Student: The target is a nucleotidyltransferase from an unclassified Eubacteriales bacterium, and a helical minibinder of 88 residues covers one patch of it. What does that surface look like? Here are the starting sequences.
Target: MNSTIILNTIKKYRNNFIEYGISKIGLFGSYINDSNNEESDIDILIKFEEGKKNFDNYISIKFLLEDIFNKKVDLVDEDCIREELKYSILGSVMYV
Starting binder: MSELDKKVARIVKDPKQFLRESKDWVKQYLEQHPELQEILDILENDSLSDVEKAERMFEVMVRNPNVFPDPEYWEEKGKKVVEKLRSQ

Backbone model:
């Protein structure tokens, strides 16, 4: 499974992500940098629409993505990126 | 099946995954919602069983409707998660 397959699959489910209040969704980390292996988590960056950031929406997206890919998904809110990682992640993320 | 029924069924299917995902969410949003520290303390307490973690976590969620709206929903979900964990 490579970054192109992951991105196209996320694109297929766009309406589900919109329903959960996602305004931006992208791939970063090992799969975008081609450093992934069979144990690598899929690193997904999201941004919620104003007023849609809540526990139910977060959990629903995480479960949906993990069901789609049958792998652990590391779901990161763009607003919660650690300061020391911010430029690295935002500079490499590939949004759908 | 209603959207609510789908969400409850998914969570009850794998309650240990739900506890794990809850910890990840709490850690990510703790700065914005300091009241979540109580849940994090529960989930990181290795002397509590999964049943005890679930019971205490849902109690905190029900009394914090600012963060977890609809306390009746979380009370019902908590009961089902706890019942599933006890059957394992």
């Amino acid at each position: 499974m490579n970054s192109t397959i992951i991105l196209n699959t996320i694109k297929k489910y766009r309406n589900n992500f919109i329903e959960y209040g996602i305004s931006k969704i992208g791939l970063f980390g090992s799969y975008i940098n081609d450093s992934n292996n069979e144990e690598s988590d899929i690193d997904i960056l999201i941004k919620f629409e104003e007023g849609k950031k809540n526990f139910d929406n977060y959990i629903s997206i995480k479960f949906l993505l993990e069901d789609i890919f049958n792998k652990k998904v590391d779901l990161v809110d763009e607003d919660c990126i650690r300061e020391e990682l911010k430029y690295s992640i935002l500079g490499s993320v590939m949004y759908v | 099946m209603s959207e609510l029924d789908k969400k409850v069924a998914r969570i009850v299917k794998d309650p240990k995954q739900f506890l794990r995902e809850s910890k990840d969410w709490v850690k990510q949003y703790l700065e914005q919602h300091p009241e979540l520290q109580e849940i994090l303390d529960i989930l990181e307490n290795d002397s509590l069983s999964d049943v005890e973690k679930a019971e205490r976590m849902f109690e905190v969620m029900v009394r914090n409707p600012n963060v977890f709206p609809d306390p009746e929903y979380w009370e019902e979900k908590g009961k089902k998660v706890v019942e599933k964990l006890r059957s394992q």

Tutor: It is a mixed patch. Target helices supply F55, D56, Y58, I59, K62, F63, E66 and D67, so greasy and aromatic side chains sit among charged ones. Strand residues F48, L75, V76 and D77 and loop residues K53, N54, K72, D79 and C80 complete it. The binder's helix 2 does most of the covering: F18 and W25 pack on F55, E21 and D24 pair with K62, and Q28 and Y29 reach D77. Helix 1 adds R10, near F63 and D67. M61, F68 and W74 also pack on F55, while K77 pairs with D56. The structures and binding changes we discuss are a model's predictions, not laboratory observations.

Student: Take the starting binder as the template. Is the design with E21D, F68W and W74M predicted to be a poorer binder than the template?

Tutor: No, it is predicted to be an equivalent binder, so the template stays. On helix 2, E21 packs on the target's K62 and F63 and forms a salt bridge with K62. D21 keeps that salt bridge and touches I59, but loses F63. F68, in a loop, and W74, on helix 5, both pack on F55, and their replacements make no steady contact. Elsewhere, K7 gains an H-bond to S60, while Q17 loses its contacts with F63 and E66. One plausible reason for the level result is that aspartate keeps the negative charge facing K62.

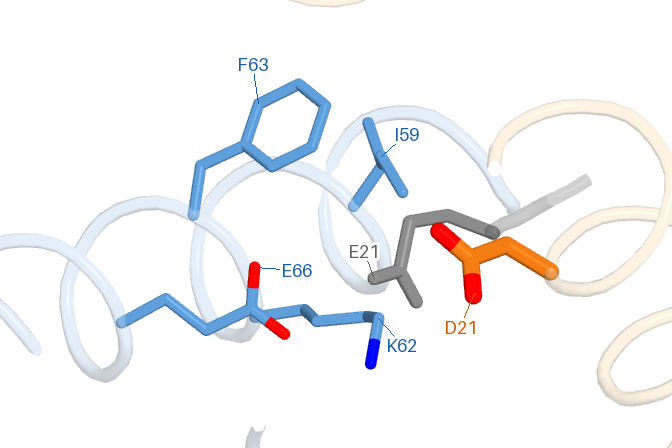
Close-up of E21D, with the old side chain in gray, the new one in orange and target residues I59, K62, F63 and E66 in blue. The close-ups each come from a single predicted structure, whose polar contacts are dashed; some don't hold up in repeat predictions, and the text doesn't count them.

Student: Tighter or looser predicted binding after R10V, Y29L and F68M together?

Tutor: Looser, so none of the three is carried forward. In the template, R10 packs on the target's F63 and pairs with D67. Y29, near the end of helix 2, packs on K53, Y58, D77 and C80 and H-bonds to D77, and F68 packs on F55. The model gives no reliable pose for the variant, so its new contacts can't be read. Valine and leucine can't replace the polar links to D67 and D77, which may contribute, but the three mutations aren't separated.

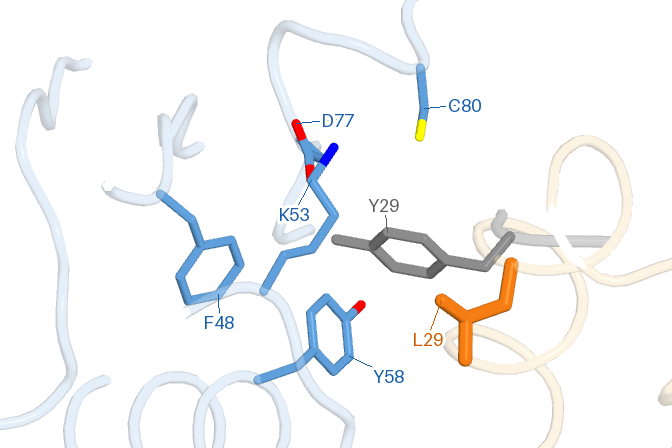
Close-up of Y29L, the variant laid onto the earlier design's pose, near target residues K53, Y58, D77 and C80.

Student: After S22M, W25N and Q28Y, all on helix 2, does the predicted binding go down?

Tutor: Yes, it goes down, and the template is kept. S22 packs on the target's F55, and W25 packs on F55 and Y58. The side chain of Q28 H-bonds to Y58 and to the backbone of L75 and D77, and it also packs on V76 and C80. The variant's placement is too uncertain to say what replaces these contacts. Asparagine is small and polar where a large aromatic ring was, which is a likely part of the problem, though the group can't show how much.

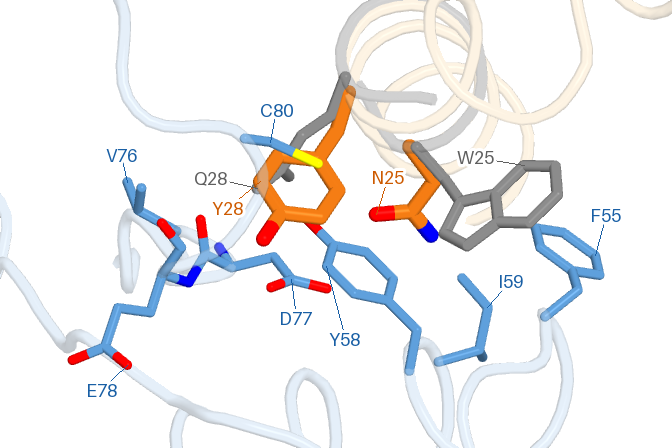
Close-up of Q28Y and W25N, the variant laid onto the earlier design's pose, near target residues F55, Y58, V76 and D77.

Student: Is the predicted binding lower or higher after F18V, D24E and Y73R?

Tutor: Lower, and the template doesn't change. F18 packs on the target's F55, D24 forms a salt bridge with K62, and Y73, on helix 5, only grazes D56. The new pose isn't dependable. Valine is smaller than phenylalanine and has no ring, so weaker packing on F55 is a fair guess, but this design alone can't assign the blame.

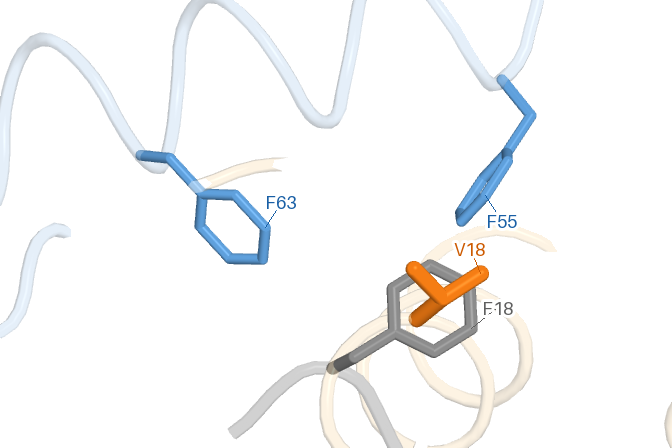
Close-up of F18V near target residues F55 and F63.

Student: Then consider position 18 alone. Is the F18Y design predicted to be a poorer binder than the template?

Tutor: No, an equivalent one, so F18 stays in the template. Y18 still packs on the target's F55 and also touches I59. Tyrosine keeps the aromatic ring, which probably explains why nothing is lost. The extra contact brings no predicted gain by itself.

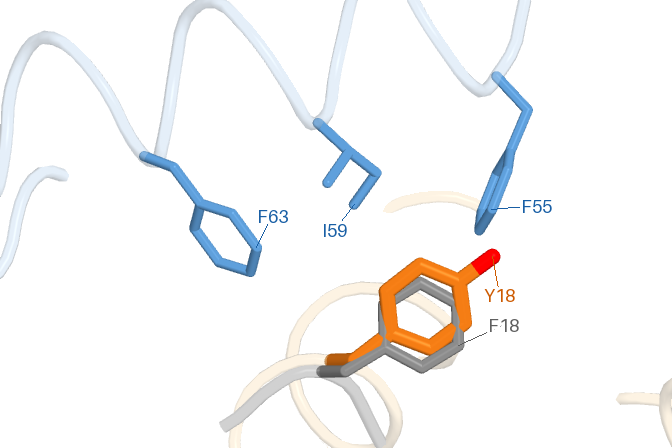
Close-up of F18Y near target residues F55, I59 and F63.

Student: And F18V by itself: tighter or looser?

Tutor: Looser, by the prediction, and it is set aside. With no other mutation present, the loss belongs to F18V. The template's F18 packs on the target's F55; where V18 would settle is unclear. The likely reason is the missing ring, since tyrosine holds level here and valine doesn't.

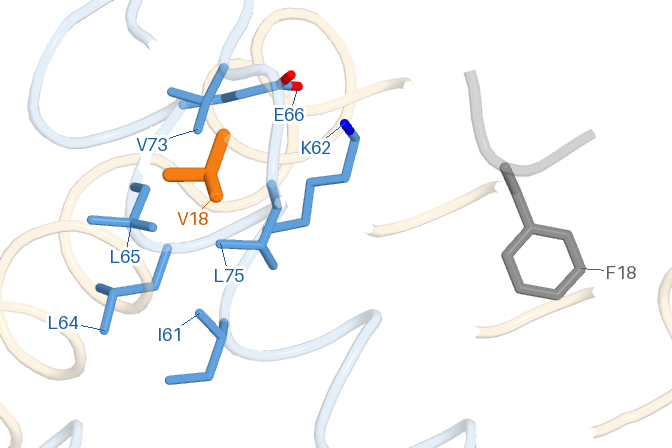
Close-up of F18V, the variant laid onto the earlier design's pose, near target residues K62, L64, E66 and L75.

Student: After R10L, D24R and Y29F, does the predicted binding go down?

Tutor: Yes, it goes down, and the template remains. R10 pairs with the target's D67, D24 with K62, and Y29 H-bonds to D77 while packing around it. No trustworthy pose shows the replacements at work. D24R turns an attraction into a probable repulsion, because arginine and K62 are both positive. That is a reasonable suspect, not an isolated cause.

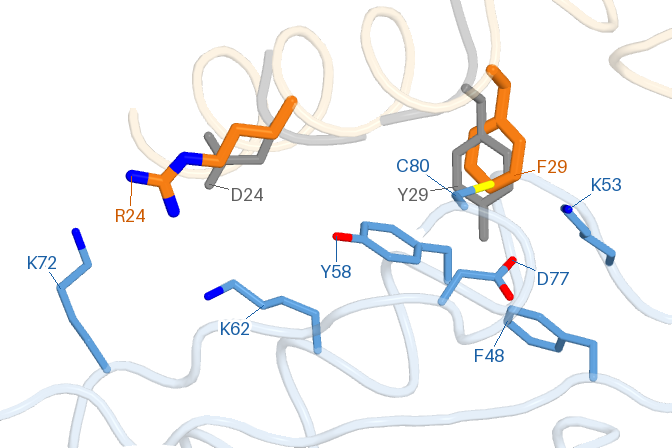
Close-up of Y29F and D24R near target residues K53, Y58, K62 and D77.

Student: Is the predicted binding lower or higher after W25L?

Tutor: Lower, so W25 stays. It sits on helix 2 and packs on two of the target's aromatic residues, F55 and Y58. The modelled position of L25 isn't firm enough to list contacts. Leucine is greasy but smaller and not aromatic, so it probably covers that pair less well.

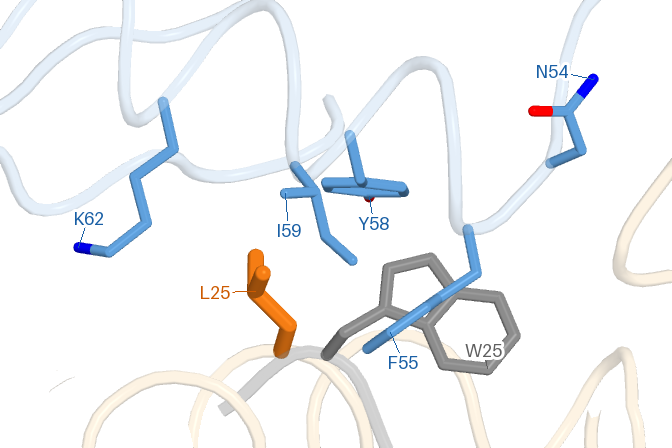
Close-up of W25L near target residues N54, F55, Y58 and I59.

Student: R10 has both a packing contact and a salt bridge. Is the R10A design predicted to be a poorer binder than the template?

Tutor: No, an equivalent binder, and the template keeps R10. The arginine packs on the target's F63 and pairs with D67, whereas A10 has only a marginal touch on F63. Alanine can't form a salt bridge, so that pairing seems to add little net binding in this template. The contacts alone would have suggested a loss.

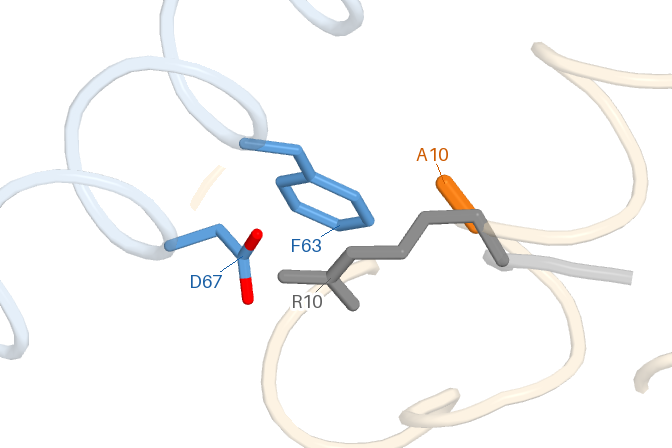
Close-up of R10A near target residues F63 and D67.

Student: Tighter or looser after Q17L, F18K and F68L?

Tutor: Looser, by the prediction, and all three are dropped. Q17 packs on the target's F63 and H-bonds to E66, while F18 and F68 both pack on F55. The variant has no pose worth interpreting. F18K swaps an aromatic ring for a flexible, charged chain, a poor match for F55, though the other two mutations may matter as well.

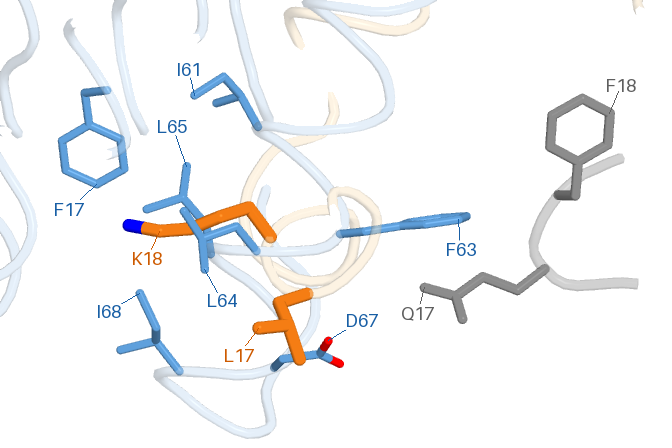
Close-up of F18K and Q17L, the variant laid onto the earlier design's pose, near target residues F63, L64 and D67.

Student: After W25I alone, does the predicted binding go down?

Tutor: Yes, it goes down, and the template still has W25. That residue packs on the target's F55 and Y58, and the model can't place I25 with confidence. Isoleucine, like leucine, lacks an aromatic ring, so the same inference fits both.

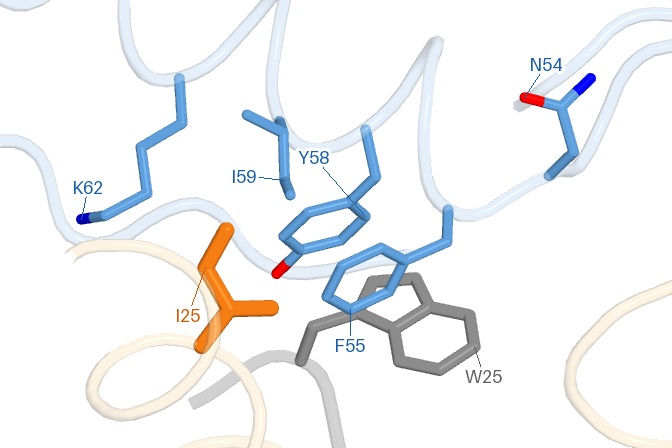
Close-up of W25I near target residues N54, F55, Y58 and I59.

Student: Is the predicted binding lower or higher after F18Y, W25Y and V26A together?

Tutor: Higher, by a large margin, and this design becomes the template with all three mutations. Y18 packs on the target's F55, I59 and F63. Y25 keeps the contacts with F55 and Y58 that W25 had. Position 26 has no steady target contact before or after. R20 gains a salt bridge with E66, although it also sits near the like-charged K62. Both new tyrosines keep a ring against the aromatic patch, which suits it, but the contacts don't fully explain so large a gain. F18Y alone was level in the earlier template, and W25Y and V26A were never tested singly.

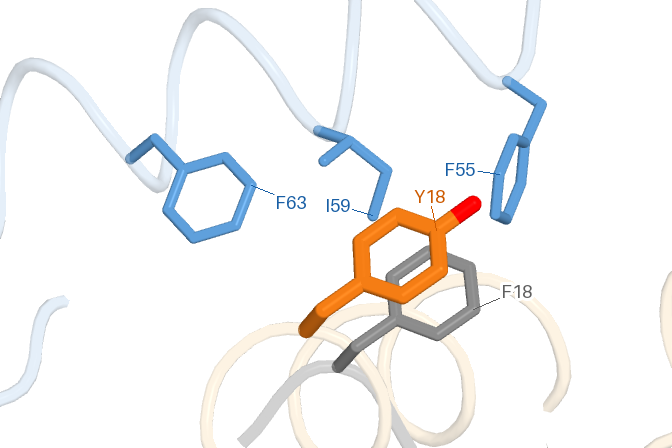
Close-up of F18Y near target residues F55, I59 and F63.

Student: On that new template, is the E21F design predicted to be a poorer binder?

Tutor: No, a better binder, so E21F joins the template. E21 packs on the target's K62 and F63, but its negative charge lies close to that of E66. F21 packs on all three. Q28 loses its H-bond to Y58, while D24 now packs on Y58. Removing the like charge and adding an aromatic surface beside F63 probably helps, and here the gain belongs to a single mutation.

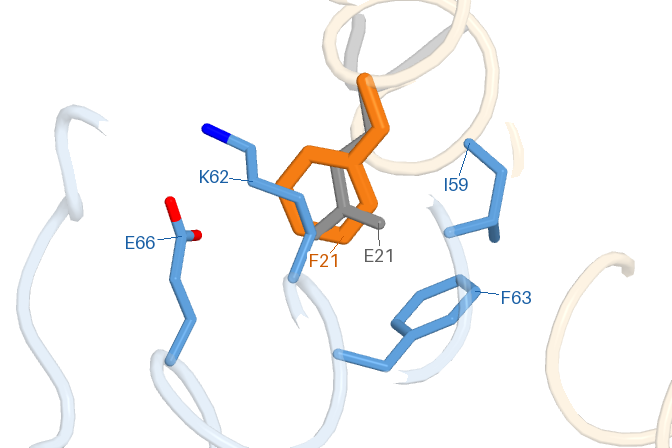
Close-up of E21F near target residues I59, K62, F63 and E66.

Student: Tighter or looser after Y18V, Y25I and K77P?

Tutor: Much looser, by the prediction, and the template is unchanged. Y18 packs on the target's F55, I59 and F63, Y25 packs on F55 and Y58, and K77, on helix 5, pairs with D56. The variant's pose is unreliable. Two aromatic rings disappear at once, which likely hurts, but the share due to K77P is unknown.

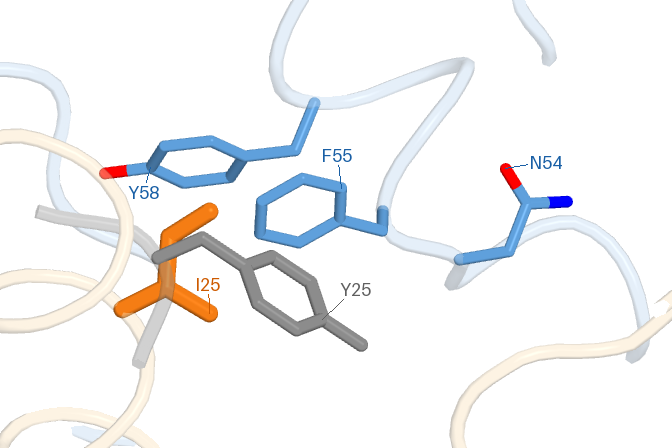
Close-up of Y25I near target residues N54, F55 and Y58.

Student: After Y18E alone, does the predicted binding go down?

Tutor: Yes, it goes down, and Y18 stays. E18 still packs on the target's I59 and F63 but loses F55. K7 also loses its salt bridge with D56, and R10 loses its contacts with F63 and D67, while K13 and D14 now pack on F63. A charged, non-aromatic side chain is probably a poor partner for F55.

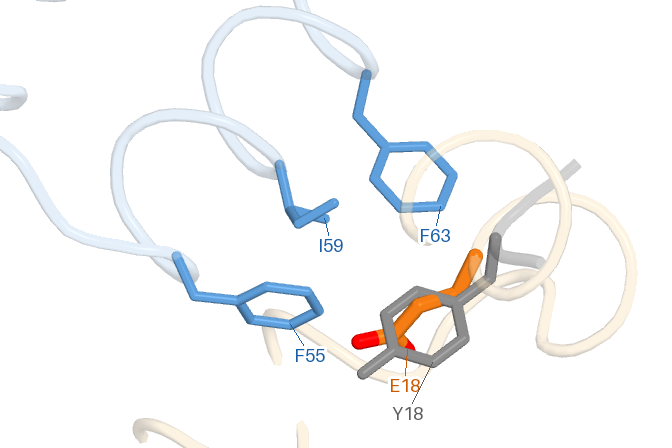
Close-up of Y18E near target residues F55, I59 and F63.

Student: Is the predicted binding lower or higher after Y18F, D24F and Y25W?

Tutor: Lower, by a large margin, so the template stands. F18 packs only on the target's F55, without I59 and F63. F24 packs on V76 and gives up D24's salt bridge with K62 and its contact with Y58. W25 keeps F55 and Y58. R20 loses its pairing with E66, and R10 picks one up. Losing the negative charge facing K62 may be costly, but the three mutations aren't separated.

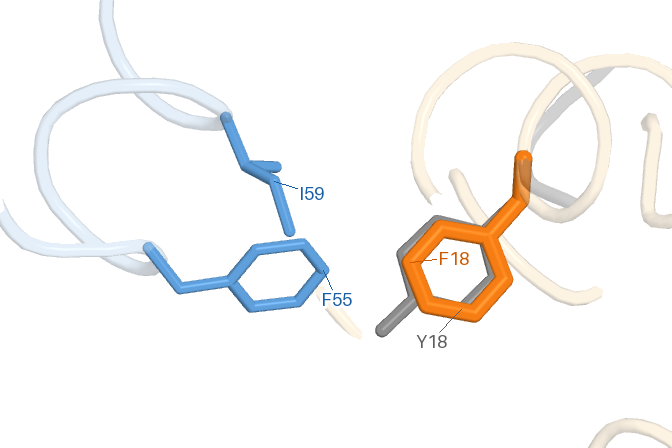
Close-up of Y18F, the old binder laid onto the new pose, near target residues F55 and I59.

Student: So which design is the overall best?

Tutor: The template we just kept: the starting binder plus F18Y, W25Y, V26A and E21F. It is predicted to bind far better than the start, and its modelled interface is confident.
Best design: MSELDKKVARIVKDPKQYLRFSKDYAKQYLEQHPELQEILDILENDSLSDVEKAERMFEVMVRNPNVFPDPEYWEEKGKKVVEKLRSQ

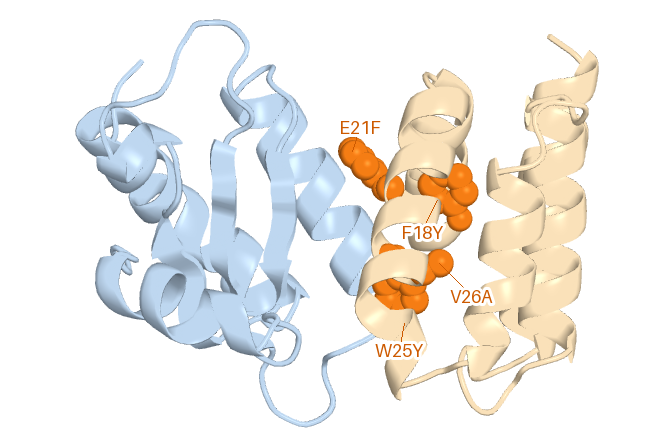
The whole final complex, with the target in pale blue, the binder in pale orange and the side chains that differ from the start as orange spheres.

Student: What does this target want from a binder, then?

Tutor: Above all, the predictions favor aromatic side chains on helix 2 facing F55 and its neighbors. At position 18, phenylalanine and tyrosine rank level in the starting design, while valine there, and glutamate in the later template, each weaken binding alone. At position 25, leucine and isoleucine each fail alone. Tyrosine is in the best design, but its advantage over tryptophan isn't isolated. At position 21, phenylalanine beats glutamate, covering K62, F63 and E66 without adding a negative charge beside E66.

Around that core, the predictions favor keeping D24 opposite K62, Q28 and Y29 around D77, and K77 opposite D56. Changes at these positions came only in groups that lost, so the advice is cautious. R10 looks more forgiving, since alanine holds level in the starting design. The things to avoid are aliphatic side chains at 18 and 25, an acid at 18, and the assumption that every visible contact adds binding.